Reading a minibinder's interface with a DUF4440 protein

The binder covers a mixed surface on a DUF4440 domain-containing protein from Sphingomonadales: a pocket lined with aromatic side chains, an exposed strand edge, and neighbouring loops with several prolines and charged residues. The structures and binding outcomes described here all come from computer modelling, and none is a measurement.

Target sequence: MKGLAGIAIIVAIWSSIPGPATSAPAQDDAAKWRADLVAFADRFDRAQLAKDRAALEDMIADDLIFIDRSGARSGKEAFIEGWTRPRVHYDPVVLIDRIVVPLGADSGIVTAETTLGGISDGVRFTSRFRFADTFKRIRGRWQAVHIQVTGLPAPPAP

Starting binder, 90 residues: MGPPDDYEEEDGELSDAEAAEQRFYAEVREMAREYQEERGIQIQLSISGVRADLFGNYDPDDPEDRAAIEAIKEEIRRQMEEALDEYERQ

A model of the two together, with the target as the first chain:
């Protein structure tokens, strides 16, 4: 196996911009909040890849705004139908440079680059994009309220 | 994330470095698919810098699922380290 060139470029320095000095319990609370949102985002991604309509119905706000890679705007039903088409099977994804942006105690954005792949009607496909998922916690439950996807240049052929 | 659609991929050339990075990510995806098929679990990865975190549809209260997930994470980490070591020897 090759593909070694450019790995040194993959190295990114994690940096945090510290806020005012805080006690250890406040830092632990921020870490727990972030972990809780990341766990939800993970479940949301898994529900998409598993074509789990019932889970997606619970995880998506009824007034979702979805902006696809063409720039078209649609809603919750179109988003779920796009993921749950018959005769499609998804590969695992690799999320690149995932960033969590807090927007307060009950909202945040999770963004990453990925290449989605799989087989649709017997034909292999890939789709490389960057996404931003905005979540709100409403009555104790996280839900996706806004999802935007930006297409990226295709990865090299294998 | 966004579901697949018929919209064409963004036209553009990757630099040599970007293409090499994307080839590495493709190798990681293939390895992840192998583990999914072999172990019967759903996995996902998150890569930032040299760190990789792996997530799955395991039961967090089942020690067998936890052990399997940790073994997969260790193997992926080992392969990423081998790739870095080979790059540095060129």
């Amino acid at each position: 196996m090759k593909g070694l060139a450019g790995i040194a470029i993959i190295v990114a320095i994690w940096s945090s911009i510290p806020g005012p000095a805080t006690s250890a319990p406040a830092q632990d609370d921020a870490a727990k909040w972030r972990a809780d949102l990341v766990a939800f985002a993970d479940r949301f991604d898994r529900a998409q890849l598993a074509k789990d309509r019932a889970a997606l119905e619970d995880m998506i706000a009824d007034d979702l705004i979805f902006i696809d890679r063409s720039g078209a705007r649609s809603g919750k039903e179109a988003f779920i139908e796009g993921w749950t088409r018959p005769r499609v099977h998804y590969d695992p994804v690799v999320l690149i440079d995932r960033i969590v942006v807090p927007l307060g105690a009950d909202s945040g954005i999770v963004t990453a680059e990925t290449t989605l792949g799989g087989i649709s009607d017997g034909v292999r496909f890939t789709s490389r994009f960057r996404f931003a998922d905005t979540f709100k916690r409403i009555r104790g439950r996280w839900q996706a309220v806004h999802i935007q996807v930006t297409g990226l240049p295709a990865p090299p052929a294998p | 994330m966004g579901p697949p659609d018929d919209y064409e991929e963004e036209d553009g050339e990757l630099s040599d470095a970007e293409a090499a990075e994307q080839r590495f990510y493709a190798e990681v995806r293939e390895m992840a698919r192998e583990y999914q098929e072999e172990r019967g679990i759903q996995i996902q990865l998150s890569i930032s810098g040299v760190r990789a975190d792996l997530f799955g549809n395991y039961d967090p209260d089942d020690p067998e699922d936890r052990a399997a997930i940790e073994a997969i994470k260790e193997e992926i980490r080992r392969q990423m380290e081998e790739a870095l070591d080979e790059y540095e020897r060129q």

At the start, binder M1, P3 and P4 lie among the target's aromatic residues, including W83, F125 and F131. The binder's first helix crosses target P92, V94 and I96, and its strand pairs with the backbone of target V93, L95 and D97. Each candidate carries one or more binder mutations and is compared with the working design, the best one so far.

1. Q: Is the candidate with E9R, R33F and I47T predicted to bind more tightly than the starting design? A: No, far less tightly. In the starting design, loop residue E9 forms a salt bridge with target R69, helix residue R33 rests on target D91 and P92, and strand residue I47 lies against target V94. The candidate cannot be placed reliably, so its contacts are unknown. Reversing a charge beside R69 and making a strand side chain more polar could both be costly, but no single mutation can be blamed. All three are dropped.

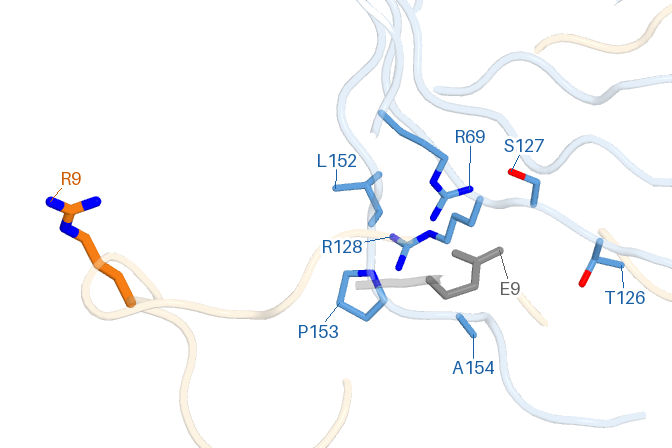
E9R, with the candidate laid onto the earlier pose, shows the old side chain in gray, the new one in orange and target residues, including R69, R128 and A154, in blue. Dashes in these pictures mark polar contacts in a single prediction; the discussion ignores those that don't recur across predictions.

2. Q: Should I43V be considered a predicted gain of binding? A: No, it is about neutral. This binder strand position rests on target P92 with either side chain. Valine keeps isoleucine's branched, nonpolar character, and the missing carbon seems to matter little here. The working design keeps I43.

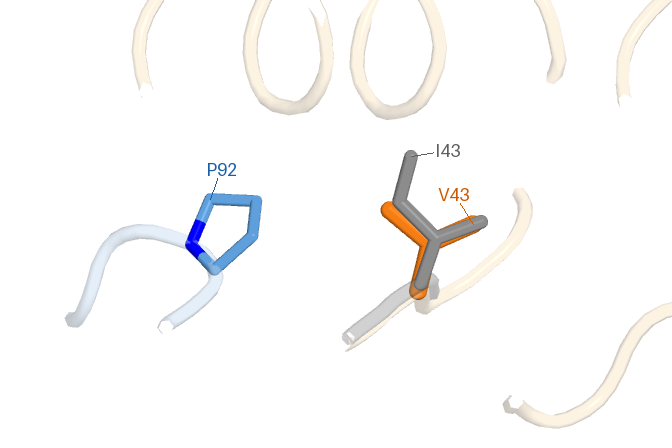
I43V is shown beside target P92.

3. Q: Would the A20L candidate be expected to bind more weakly than the working design, or more strongly? A: More weakly, most likely. Binder A20, in the first helix, has no consistent contact with the target, and the leucine candidate yields no dependable model of the complex. The contacts do not explain the loss, though a larger side chain might disturb the binder's own packing. A20 stays.

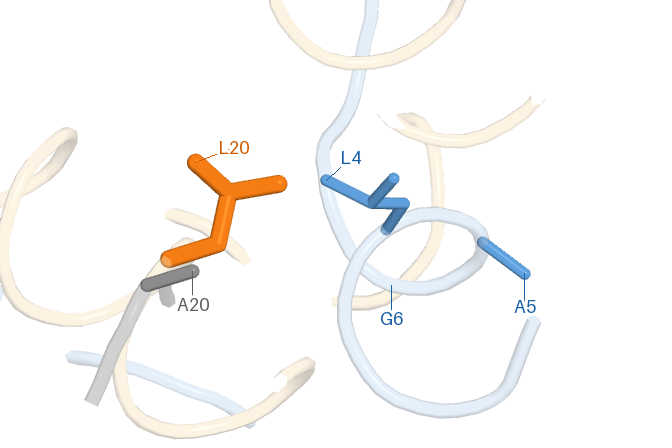
A20L is shown with target L4, A5 and G6.

4. Q: Does the Q44M candidate bind more tightly in the model than the working design does? A: Yes, more tightly. On the binder's strand, glutamine lies against target L49 and V93, whereas methionine lies against D45 and L49. Elsewhere, binder P4 gains contact with target W83, binder D5 is no longer close to the like-charged target D68, and binder V28 loses its packing on target V94. A flexible, uncharged, nonpolar side chain plausibly suits the surface around L49 better than an amide does, although the distant changes may contribute. Q44M enters the working design.

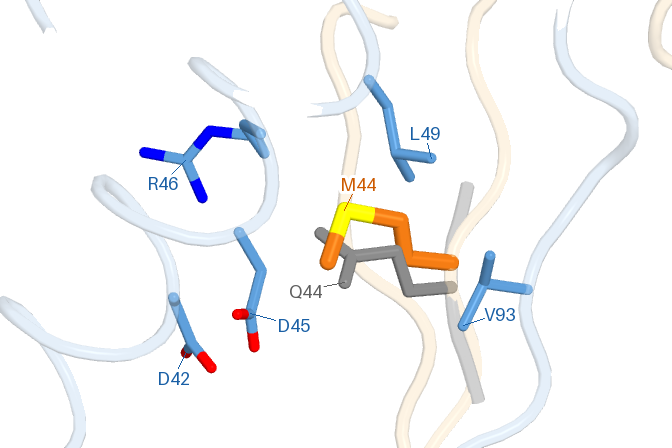
Q44M is shown among target D42, D45, R46, L49 and V93.

5. Q: Does E8Q count as a gain of binding in the prediction? A: No, binding is essentially unchanged. Binder E8, in the opening loop, only grazes target R69, and glutamine makes no lasting contact. Small shifts occur elsewhere: binder S48 gains a hydrogen bond to the backbone of target R98, while binder E10 leaves target G151 and L152. The charge at position 8 appears to add little, and the mutation is not kept.

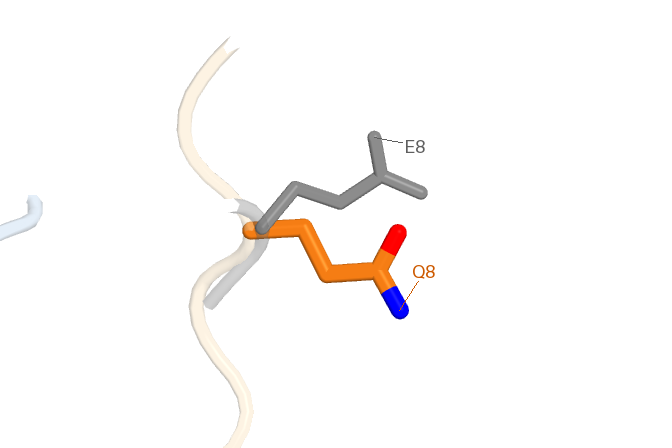
E8Q is shown alone, with no target residue near enough to draw.

6. Q: Would M1L make the predicted binding weaker or stronger? A: Probably neither; the two are roughly equal. Binder M1 nestles against target D45, L49, W83, F129 and F131, and leucine reaches the same residues. The backbone hydrogen bond to target D133 survives, while the one to Q48 is lost. This largely nonpolar pocket seems to accept either hydrophobic side chain. The working design retains M1.

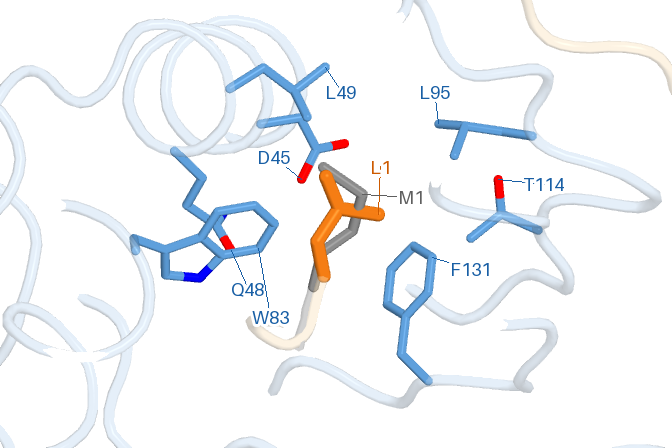
M1L is shown with target residues including Q48, L49, W83 and F131.

7. Q: Is the candidate with Q22R, V28A and G56A expected to bind more tightly than the working design? A: No, less tightly. In the first helix, binder Q22 hydrogen bonds to target E113 and leans on R128, P155 and P156. Arginine makes a salt bridge with E113 and still touches P155, but it brings a positive charge close to R128. V28A removes a faint contact with target V94, and loop position 56 just brushes target R46 either way. Repulsion may offset the new salt bridge, but the mutations are not separated, and none is carried forward.

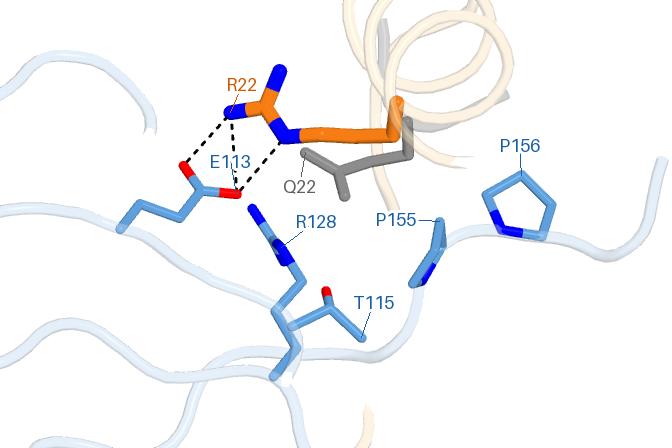
Q22R is shown with target E113, T115, R128, P155 and P156.

8. Q: Should R33F on its own be considered a modelled gain of binding? A: No, it loses binding. Binder R33 lies against target D91 and P92, near the like-charged R124. Phenylalanine removes that possible repulsion but keeps only the P92 contact. A long, polar side chain may suit the acidic D91 better than an aromatic ring does. This loss is smaller than that of candidate 1, suggesting that R33F is only part of the explanation there. R33 stays.

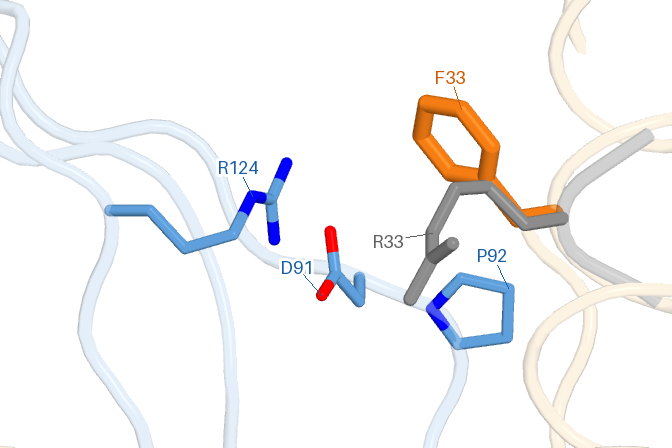
R33F is shown with target D91, P92 and R124.

9. Q: Would the M44E candidate be predicted to bind more weakly or more strongly? A: Much more weakly, most likely. Binder M44 rests on target D45 and L49, while the glutamate candidate has no trustworthy placement. A negative charge would sit near target D42 and D45 and offer a poorer partner to L49. That inference fits the whole series at this position, with methionine ahead of glutamine and glutamate well behind. M44 is retained.

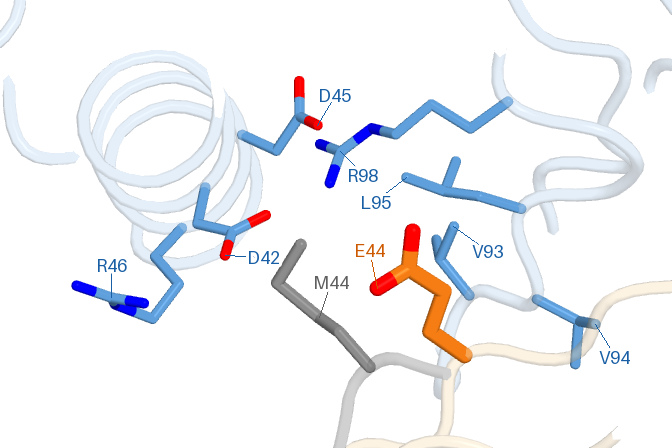
M44E, laid onto the earlier pose, is shown with target residues including D42, D45, R46 and V93.

10. Q: Does the L45W candidate have tighter computed binding than the working design? A: No, it is far weaker. Both side chains touch target V94, and this strand position keeps its backbone hydrogen bonds to target V93 and L95. Other contacts change: binder I47 gains target I96, but binder R29 loses target V94, Y7 loses R69, and Q22 loses P156. The bulky ring may push the binder's helix out of position, though the contacts do not fully account for so large a drop. L45 stays.

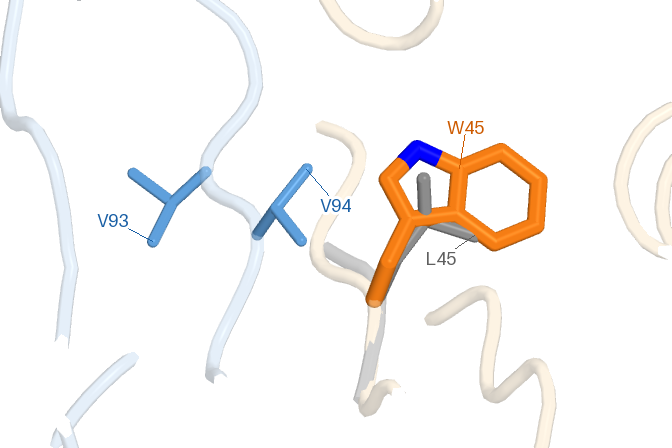
L45W is shown with target V93 and V94.

11. Q: Should L14E be regarded as a predicted gain of binding? A: No, it loses binding. Binder L14, in the opening loop, lightly touches target R128 and the proline-rich stretch from P153 to P156. Glutamate trades this for a salt bridge with R128, and binder E10 loses target G151 and L152. An exposed salt bridge competes with water and may not repay the loss of nonpolar contact along the target's tail. The mutation is dropped.

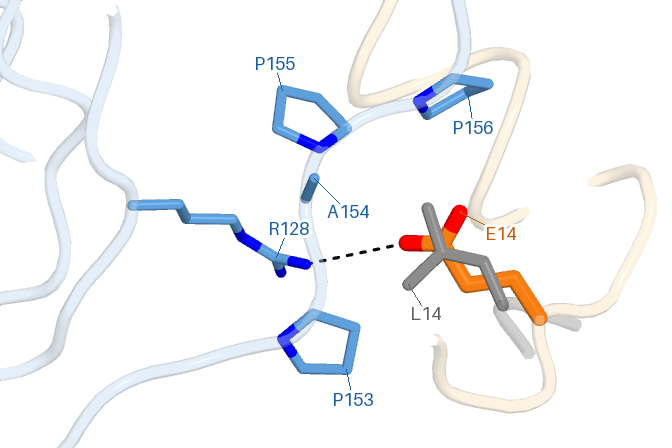
L14E is shown with target R128 and P153 through P156.

12. Q: Would D53Q be expected to weaken binding or strengthen it? A: Strengthen it, most likely. Binder D53, in the second helix, has no regular partner on the target. Glutamine reaches target W14, and binder V28 regains its packing on target V94. A longer, neutral side chain can plausibly lie against an aromatic ring more comfortably than a short, charged one. D53Q joins Q44M in the working design.

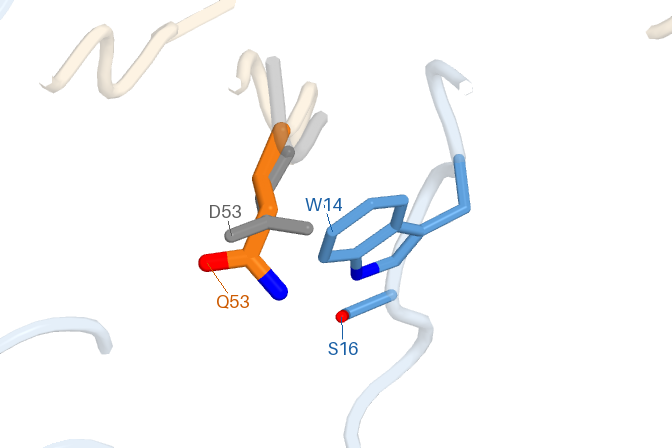
D53Q is shown with target W14 and S16.

13. Q: Is the I47A candidate modelled to bind more tightly than the working design? A: No, far less tightly. Binder I47 covers target V94 while its backbone pairs with target L95 and D97. With alanine, the model finds no convincing arrangement of the complex. Alanine offers less nonpolar surface and is a poorer strand former, so both packing and pairing may suffer. Candidate 1, with threonine here among its mutations, is consistent with a need for hydrophobic bulk. I47 stays.

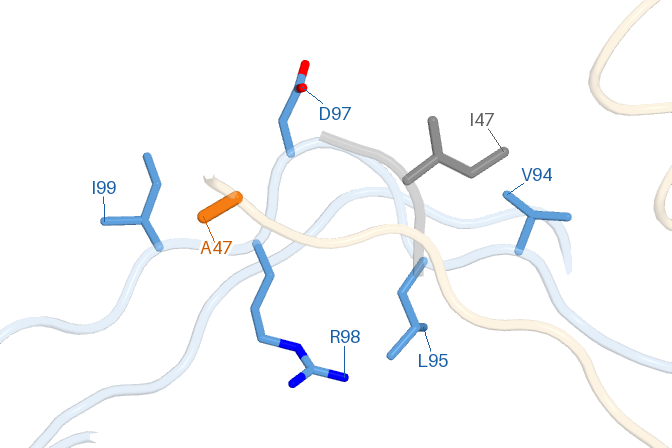
I47A, laid onto the earlier pose, is shown with target V94, L95, D97, R98 and I99.

14. Q: Is S46T a gain-of-binding mutation in the model? A: No, it loses binding. Binder S46, in the strand, skims target L95 and R98, and threonine makes firmer contact with L95. Binder Q42 also gains a hydrogen bond to the backbone of target D91, but binder V28 loses target V94 and binder M44 loses target R46. The added methyl group may nudge the strand out of its preferred seat, although these mixed changes give no clear cause. S46 is retained.

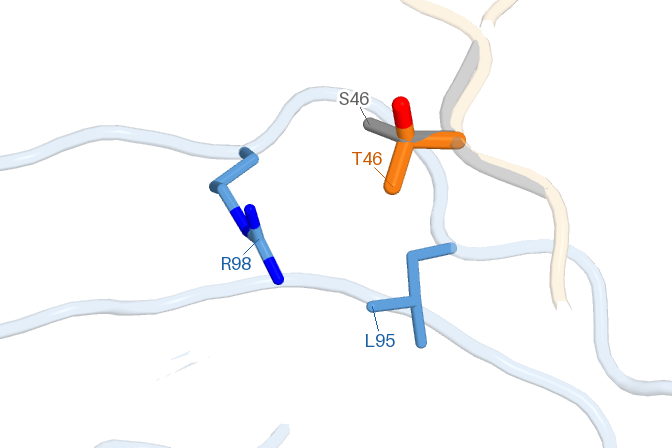
S46T is shown with target L95 and R98.

15. Q: Would the candidate with I43V, I72V and L84Y be predicted to bind more weakly or more strongly? A: Much more strongly, most likely. Binder position 43 goes from grazing target P92 and V93 to resting on P92. In the third helix, neither I72 nor L84 has a steady partner, whereas V72 meets target L4 and I7, and Y84 lightly touches target I13. The pose shifts: binder I41 reaches target I13 and binder Q42 pairs its backbone with target W14, while binder M44 loses target R46 and L49, and binder F55 loses target D42. Engaging the target's hydrophobic N-terminal segment probably drives the gain. I43V alone is neutral in candidate 2, but no mutation can be given the credit in this combination. All three are kept.

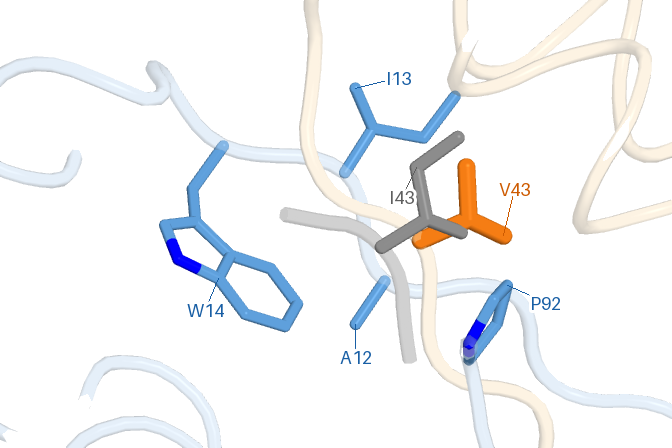
I43V is shown with target A12, I13, W14 and P92.

The best design overall is candidate 15, which carries I43V, Q44M, D53Q, I72V and L84Y. It is predicted to bind far better than the start, with a confidently modelled interface.

Final binder: MGPPDDYEEEDGELSDAEAAEQRFYAEVREMAREYQEERGIQVMLSISGVRAQLFGNYDPDDPEDRAAIEAVKEEIRRQMEEAYDEYERQ

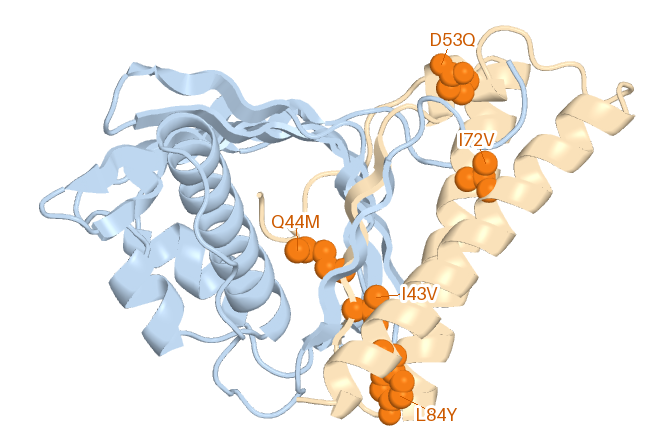
The final complex shows the target in pale blue, the binder in pale orange and the side chains that differ from the start as orange spheres.

The predictions favor a binder strand that pairs on both edges, with target V93, L95 and D97 on one side and target A8, I10, A12 and W14 on the other. Along that strand they favor valine or isoleucine at 43, uncharged methionine at 44, leucine at 45, small serine at 46 and isoleucine at 47. The target's hydrophobic segment from L4 to W14 is best served by mostly nonpolar cover, supplied here by binder V72, I76, M80, A83 and Y87. Neutral glutamine is preferred to aspartate at 53, which in the final pose lies on target A5, G6 and I7.

At the aromatic pocket, the predictions accept methionine or leucine at binder position 1, with P3 and P4 alongside throughout. They also favor keeping arginine at 33 by target D91, leucine at 14 and alanine at 20. They argue against an acid at 44, added bulk at 45 or 46, a trimmed side chain at 47, and giving up nonpolar contact for an exposed salt bridge.